Researcher: One residue stands out on this target, a DUF1330 domain-containing protein from bacteria: a strand arginine that several residues of the binder's third loop crowd around. The binder is a nanobody. Here are the two chains, each numbered sequentially from its first residue.

Target: MKAYWIALYKRIDSQENLKNYGAKVTGIIKSYGGKPLVRGGKFETLEGETYPRTVIWEFPNYEQAMKCHDSKEYQDGWAIARDTTERNLQIVEGFSTE

Starting binder: EVQLVESGGGLVQPGGSLRLSCTASGMDEGADAMGWYRQAPGNQRELAATISRYGYTYYADSVKGRFTISRDKNTVYLQMNSLKPEDTAVYYCHLFYNGDEDDFGAYWGQGTQVTVSS

Modelled complex:
């Protein structure tokens, strides 16, 4: 079953740090089979707390998404933006519709 | 280069009103969200109010009913009524947009002091 890496960015203090993080980790995420479904884009917060930037990656399975997140190379990349960014990051398993 | 110019802060008595404004310049495209965060001494910067490109608003519980945010293109206004000493803070204009993939912007004003004191 596919798994979904869902990042909801609440506060971005430094757009430069977050862009440098993205540049560092995009290839890493793809090497674990990640495919981008949402990377920002038009949005509207209709109810509840607002998150101005949403990023969603699809992975081949839950284990690959977790391995990517827990990898040293990914965590080194996240460290670039960690202290200037507030986000929720969740990995959730999908279901088959076919 | 995107620049945010803030105005309207100052000193006011409890129960008074102030109107903040912020104009963005140097943008090729409209902002997806504009608004204000505020920071009191010793605290983290917290969201006070935002307004989306299409006029949807969000208010922190601490200001709901007293503050009104509005937007005219790249200018955002915050009407602050029934001000309390707890509203004393530096108010930072904030602007955010999402472009394609890694093309996004998160911009901050210099801050304007609001002081509510007898």
């Amino acid at each position: 079953m596919k798994a979904y890496w869902i990042a909801l960015y609440k506060r971005i203090d430094s757009q430069e740090n977050l862009k440098n993080y993205g540049a560092k980790v995009t290839g890493i995420i793809k090497s674990y089979g990640g495919k981008p479904l949402v990377r920002g884009g038009k949005f509207e917060t209709l109810e509840g707390e607002t998150y101005p930037r949403t990023v969603i990656w699809e992975f081949p399975n839950y284990e690959q998404a977790m391995k990517c997140h827990d990898s040293k190379e990914y965590q080194d990349g996240w460290a670039i933006a960690r202290d200037t960014t507030e986000r929720n990051l969740q990995i959730v398993e999908g279901f088959s519709t076919e | 280069e995107v620049q945010l110019v803030e105005s309207g802060g100052g000193l006011v008595q409890p129960g008074g009103s102030l109107r903040l404004s912020c104009t963005a310049s140097g943008m090729d495209e409209g902002a997806d969200a504009m608004g204000w965060y505020r920071q009191a001494p010793g605290n983290q910067r917290e969201l006070a109010a935002t307004i989306s490109r299409y006029g949807y608003t969000y208010y922190a519980d601490s200001v709901k009913g007293r503050f009104t945010i509005s937007r005219d293109k790249n200018t955002v206004y915050l009407q602050m009524n029934s001000l309390k000493p707890e509203d004393t803070a530096v108010y930072y204009c904030h602007l955010f947009y999402n472009g394609d993939e890694d093309d996004f912007g998160a911009y901050w004003g210099q801050g304007t002091q609001v002081t509510v004191s007898s």

That arginine is Arg53. What surrounds it in the starting model?

Modeller: Binder Phe96 packs against it, Asn98 hydrogen-bonds to it, and Phe104 covers it while reaching target Gln15, Leu18 and Lys19. Binder Asp102 pairs with target Arg39 nearby. CDR2 sits over a separate stretch, target Lys42 to Glu49. Structures and outcomes alike are computed here; no assay has measured any of them.

Researcher: Start in CDR2. Ser52 hydrogen-bonds to target Glu44. Is S52K likely to be harmful to binding?

Modeller: Yes, likely harmful, by a plain margin, so the starting design stays the reference. The model gives no reliable placement for Lys52, so the contacts don't explain the loss.

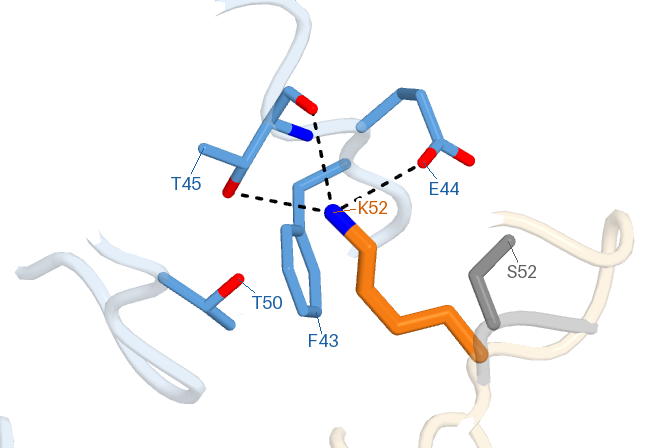
S52K, with the old side chain in gray, the new one in orange and target Phe43, Glu44, Thr45 and Thr50 in blue. Only one of the repeated predictions is pictured each time, with dashes for its possible hydrogen bonds; some don't hold up in repeat predictions, and the text doesn't count them.

Researcher: Next, a double variant, Y56I with F104W. Tyr56 in CDR2 packs on target Glu44 and Leu46; Phe104 in CDR3 covers Gln15, Leu18, Lys19 and Arg53, and its backbone hydrogen-bonds to Lys19. Does the pair improve complementarity at the interface with the target?

Modeller: No, predicted binding is about unchanged, and neither edit is kept. Ile56 touches only Glu44. Trp104 keeps all of Phe104's contacts and adds Ile12, but Asn98 loses its hydrogen bond to Arg53. Probably one large aromatic ring can stand in for another at 104.

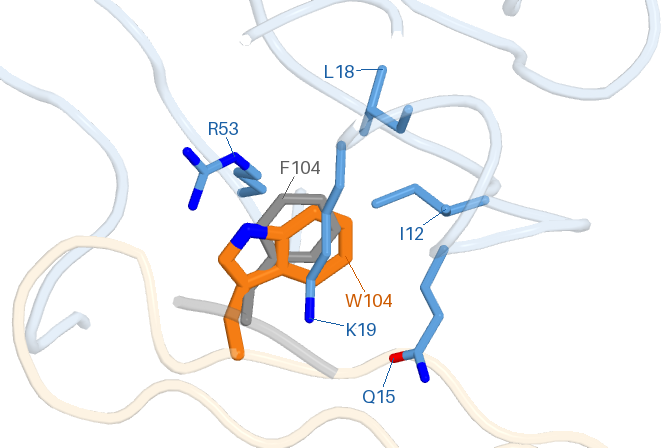
F104W, beside target Ile12, Gln15, Leu18, Lys19 and Arg53.

Researcher: Now Y58K with F104L. Tyr58, in CDR2, packs on target Gly48 and Glu49, and Phe104 is as before. Is binding to the target enhanced by this variant?

Modeller: No, it is predicted to be strongly diminished, and the reference stands. Neither new side chain has a trustworthy position. Leucine lacks the aromatic ring, which may matter at 104, but the two edits can't be separated here.

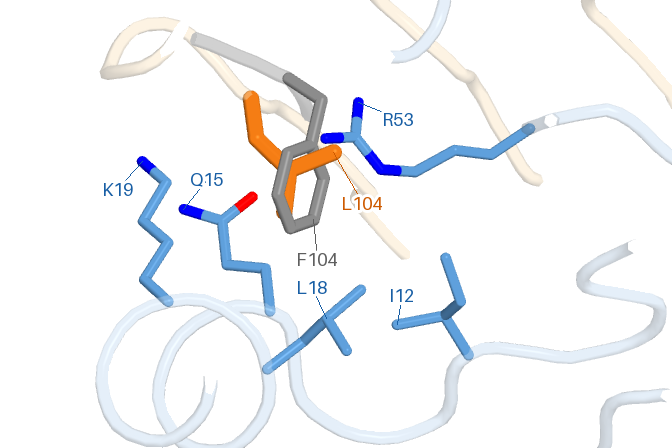
F104L, with target Ile12, Gln15, Leu18, Lys19 and Arg53.

Researcher: Position 58 again, in A33L with Y58D. Ala33 in CDR1 has no steady target contact; Tyr58 still packs on Gly48 and Glu49. Is the pair tolerated without loss of affinity?

Modeller: Yes, and predicted affinity even improves, clearly. Both edits are carried into the reference. Leu33 now packs on target Phe43, Thr50 and Pro52, while Asp58 hydrogen-bonds to Thr50, side chain and backbone. Likely the larger greasy residue suits Phe43 and the polar one suits Thr50, though their shares are unknown.

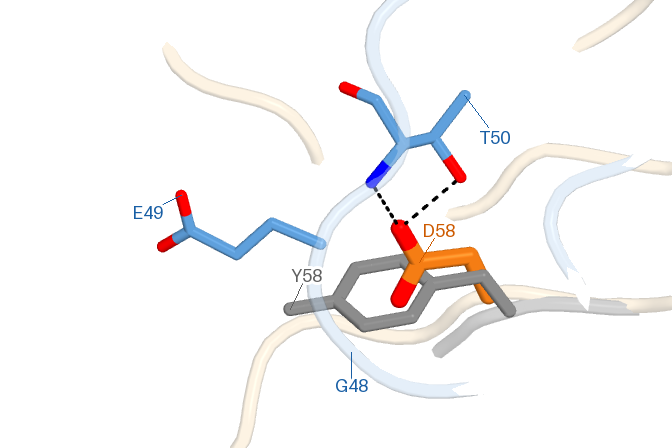
Y58D, near target Gly48, Glu49 and Thr50.

Researcher: In CDR3, Asp102 makes salt bridges with target Arg39 and Arg53 in this reference. Quick sanity check on D102G: gain, loss, or wash?

Modeller: A predicted gain, again a clear one, and Gly102 joins the reference. Both of those salt bridges go, but Gly102's backbone hydrogen-bonds to Arg53 and neighbouring Asp103 now pairs with target Lys19. That new charge pair may help offset the lost ones; the contacts alone don't show why the balance is favorable.

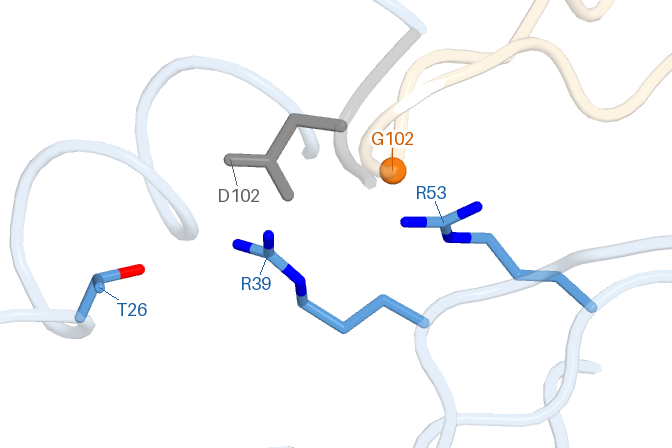
D102G, with target Thr26, Arg39 and Arg53.

Researcher: Asn98, also in CDR3, packs on target Gly40 and Gly41 and hydrogen-bonds to Arg53 and to the backbone of Gly41 and Pro52. Should I expect N98K to leave binding to the target intact, or change it?

Modeller: Change it, for the worse, and by a lot in the prediction. The reference keeps Asn98. Lys98 can't be placed with confidence, but a positive charge beside Arg53 is a likely problem.

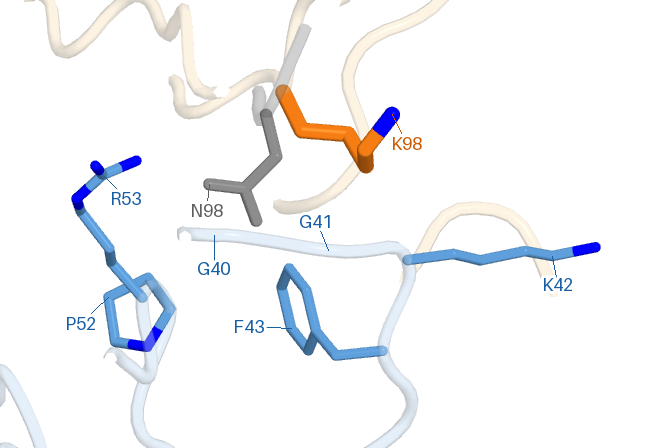
N98K, around target Gly40, Gly41, Lys42, Phe43, Pro52 and Arg53.

Researcher: Y56L comes with F104P. Tyr56 still packs on Glu44 and Leu46, and Phe104 now reaches Ile12 as well as its earlier partners. Is the pair likely to be harmful to binding?

Modeller: Yes, likely very harmful, so neither edit is kept. There is no dependable pose for either residue. Proline, like leucine, offers no aromatic ring at 104, which is a plausible part of the problem, but Y56L could contribute too.

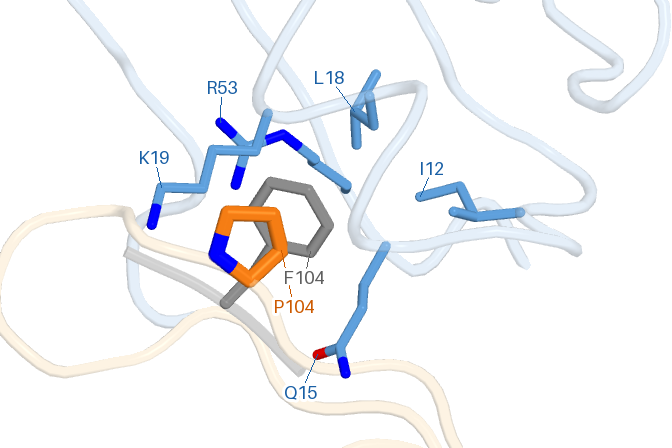
F104P, with target Ile12, Gln15, Leu18, Lys19 and Arg53.

Researcher: S52K returns, now alongside Leu33, Asp58 and Gly102. Ser52 still hydrogen-bonds to Glu44. Does the edit improve complementarity at the interface this time?

Modeller: No, predicted binding is about unchanged, and the reference keeps Ser52. This time Lys52 has a modelled position: it packs on Phe43 and Glu44 and hydrogen-bonds to Thr50. Its charge suits Glu44, but that apparently only makes up for what serine gave.

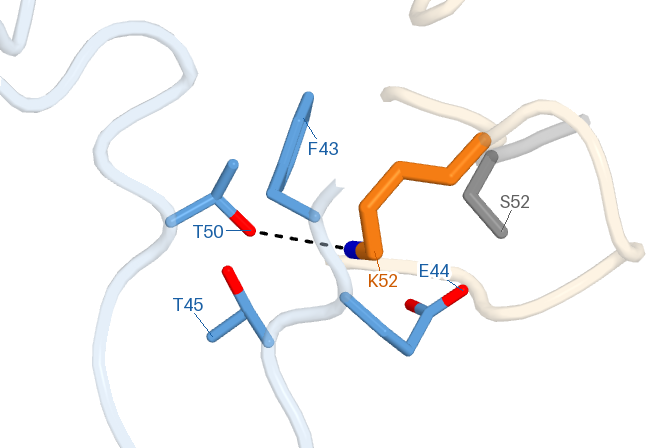
S52K in the updated reference, with target Phe43, Glu44, Thr45 and Thr50.

Researcher: S52T with N98F: Ser52 has its Glu44 hydrogen bond, and Asn98 its contacts with Gly40, Gly41, Pro52 and Arg53. Is binding to the target enhanced by this variant?

Modeller: No, it is predicted to be far weaker, and both edits are dropped. Thr52 keeps the hydrogen bond to Glu44 and packs on it too. Phe98 packs on Gly41 and Lys42 but makes none of asparagine's hydrogen bonds. The bulky ring may simply fit badly there, though the edits came together.

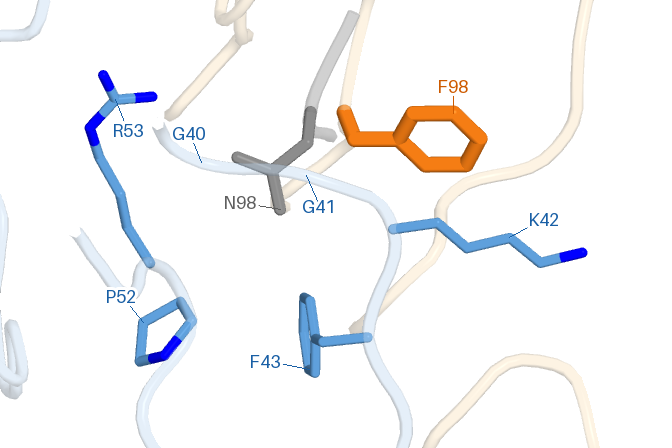
N98F, with target Gly40, Gly41, Lys42, Phe43, Pro52 and Arg53.

Researcher: G102D comes with A106V. Gly102's backbone hydrogen-bonds to Arg53. Ala106, later in CDR3, packs on Ile12, and its backbone hydrogen-bonds to Gln15. Is the pair tolerated without loss of affinity?

Modeller: No, much affinity is lost in the prediction, and the reference is unchanged. Val106 keeps alanine's contacts and adds packing on Gln15. Asp102 only comes near Lys19, and Asp103 loses its salt bridge with that lysine. Losing the charge pair may hurt, but this variant can't assign the blame.

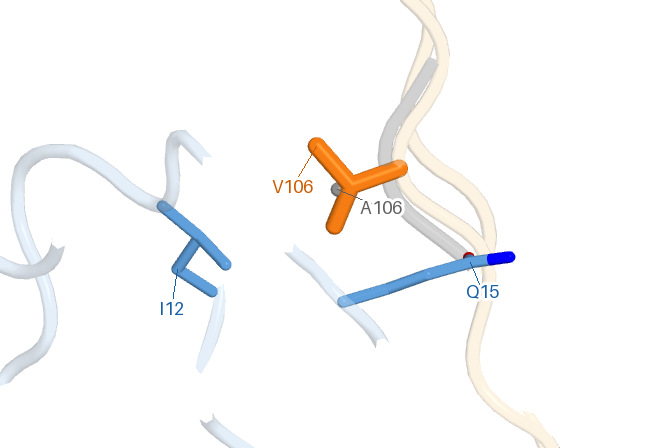
A106V, beside target Ile12 and Gln15.

Researcher: Two CDR2 edits, S52L and Y54R. Ser52 hydrogen-bonds to Glu44; Tyr54 packs on Lys42. Quick sanity check on the pair: gain, loss, or wash?

Modeller: A clear predicted gain; both edits enter the reference. Leu52 packs on Phe43, Thr45 and Thr50. Arg54 packs on Glu44, although it sits close to Lys42, a like charge. Tyr56 shifts to Thr45, Glu47 and the backbone of Gly48. Leucine's greasy contact with Phe43 probably helps, but the credit stays shared.

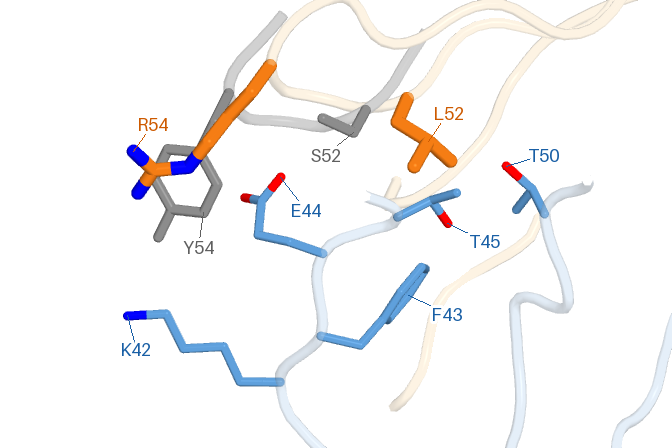
S52L and Y54R, near target Lys42, Phe43, Glu44, Thr45 and Thr50.

Researcher: G102D by itself, then, with Gly102's backbone still bonded to Arg53. Should I expect it to leave binding to the target intact, or change it?

Modeller: Change it, for the worse, with a large predicted drop. Gly102 stays. Asp102 regains a salt bridge with Arg39, yet Asp103 loses its own with Lys19 and Phe104 leaves Ile12. The likely reading is that the regained pair doesn't repay those losses.

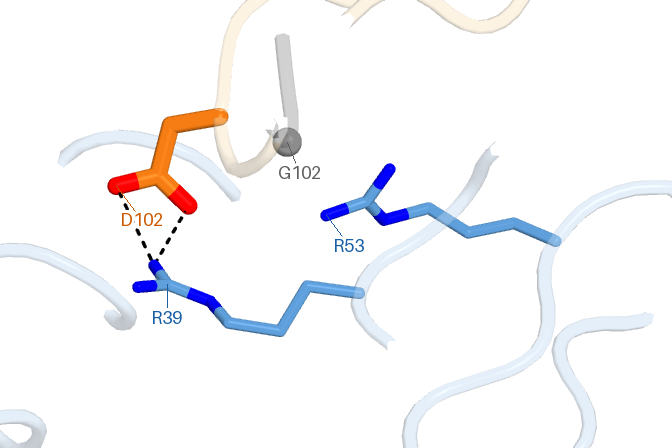
G102D, with target Arg39 and Arg53.

Researcher: L52T with F96Y. Leu52 packs on Phe43, Thr45 and Thr50; Phe96, in CDR3, packs on Ile12, Pro52 and Arg53. Is the pair likely to be harmful to binding?

Modeller: Yes, likely harmful, by a plain margin, so the reference holds. Thr52 trades all of leucine's packing for a hydrogen bond to Glu44. Tyr96 keeps every contact of Phe96. That makes the lost greasy surface at 52 the likelier cause, without proving it.

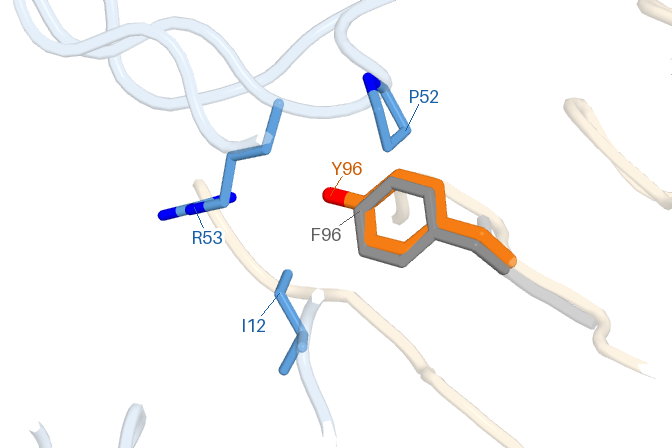
F96Y, with target Ile12, Pro52 and Arg53.

Researcher: F96Y again, now with N98V. Phe96 has the same three partners; Asn98 packs on Gly40 and hydrogen-bonds to Arg53 and the backbone of Pro52. Does the pair improve complementarity at the interface?

Modeller: No, predicted binding is about unchanged, and neither edit is adopted. Tyr96 holds its contacts once more. Val98 gives up both hydrogen bonds but packs on Gly41 and Phe43, which may compensate.

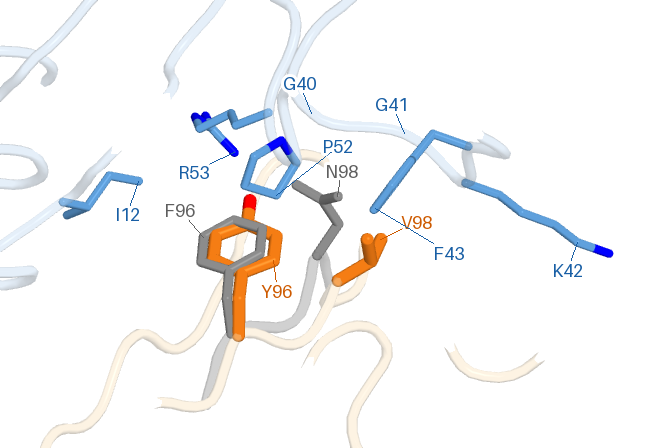
N98V and F96Y, with target Ile12, Gly40, Gly41, Lys42, Phe43, Pro52 and Arg53.

Researcher: Asp103, in CDR3, holds its salt bridge with Lys19. Is binding to the target enhanced by the D103P variant?

Modeller: No, it is predicted to be greatly diminished, and Asp103 stays. Pro103 has no steady contact with the target, and Phe104's backbone loses its hydrogen bond to Lys19. Proline has no charge to offer that lysine, a likely reason for the drop.

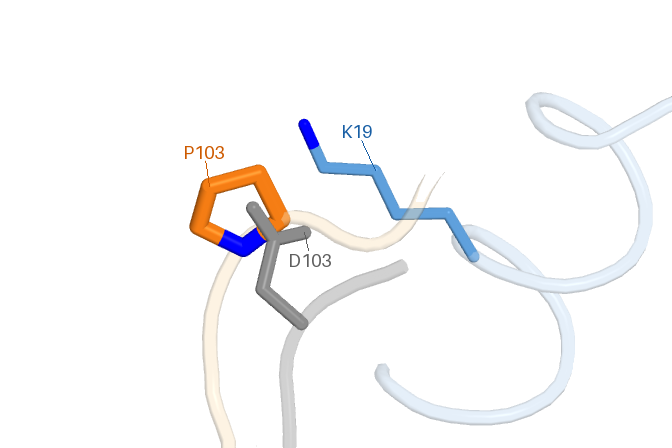
D103P, beside target Lys19.

Researcher: G102S with F104V: Gly102's backbone bonds to Arg53, and Phe104 covers Ile12, Gln15, Leu18, Lys19 and Arg53. Is the pair tolerated without loss of affinity?

Modeller: No, affinity is plainly lost in the prediction, and neither edit is kept. Ser102 makes no firm contact. Val104 still packs on Gln15, Leu18 and Arg53 but loses Ile12 and Lys19, including the backbone hydrogen bond. The smaller, non-aromatic side chain probably covers too little, though G102S may share the blame.

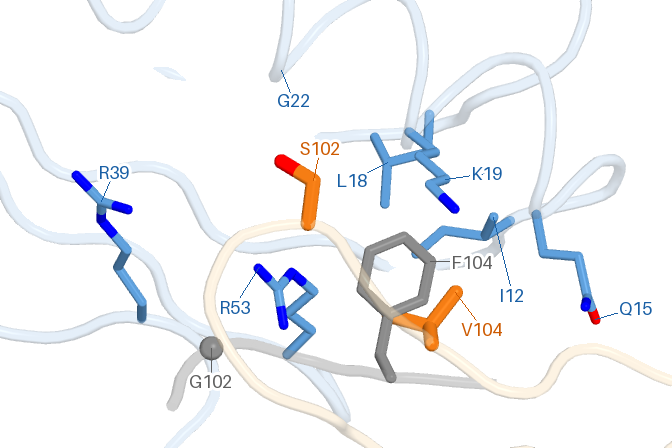
F104V and G102S, with target Ile12, Gln15, Leu18, Lys19, Gly22, Arg39 and Arg53.

Researcher: So which design comes out on top?

Modeller: The reference with A33L, S52L, Y54R, Y58D and D102G, predicted to bind far better than the starting design.

Best design: EVQLVESGGGLVQPGGSLRLSCTASGMDEGADLMGWYRQAPGNQRELAATILRRGYTDYADSVKGRFTISRDKNTVYLQMNSLKPEDTAVYYCHLFYNGDEGDFGAYWGQGTQVTVSS

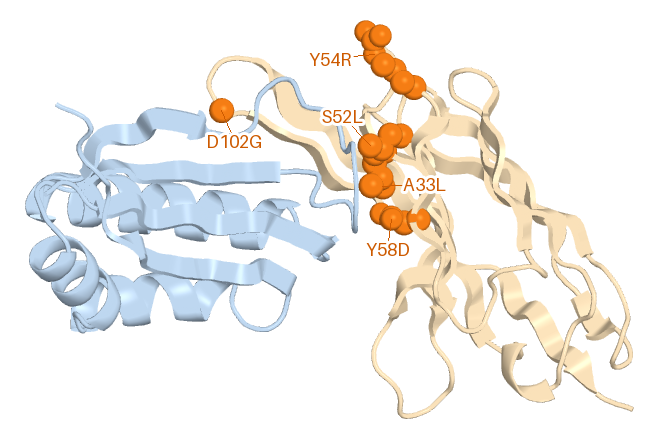
The whole complex, target in pale blue and binder in pale orange, with the side chains that differ from the start as orange spheres.

Researcher: What does this target want from a binder?

Modeller: The predictions favor two anchored regions. In CDR3, position 104 wants a large aromatic over Ile12, Gln15, Leu18, Lys19 and Arg53: tryptophan held level, while leucine, proline and valine all sat in losing pairs. Position 103 wants the acid that pairs with Lys19. Position 102 wants glycine; aspartate there lost heavily even by itself, despite regaining Arg39. At 98, keep asparagine; valine was level in a pair, but avoid lysine, and be wary of phenylalanine. Position 96 carries an aromatic, and tyrosine looks tolerable.

In CDR2, leucine at 52 suits Phe43, Thr45 and Thr50, and aspartate at 58 suits Thr50. Leu33 in CDR1 adds greasy contact by Phe43 and Pro52. Those gains came in pairs, so the individual shares, and the value of Arg54 next to Lys42, remain open. So do the effects of changing Tyr56 or Ala106, which were only edited alongside other positions.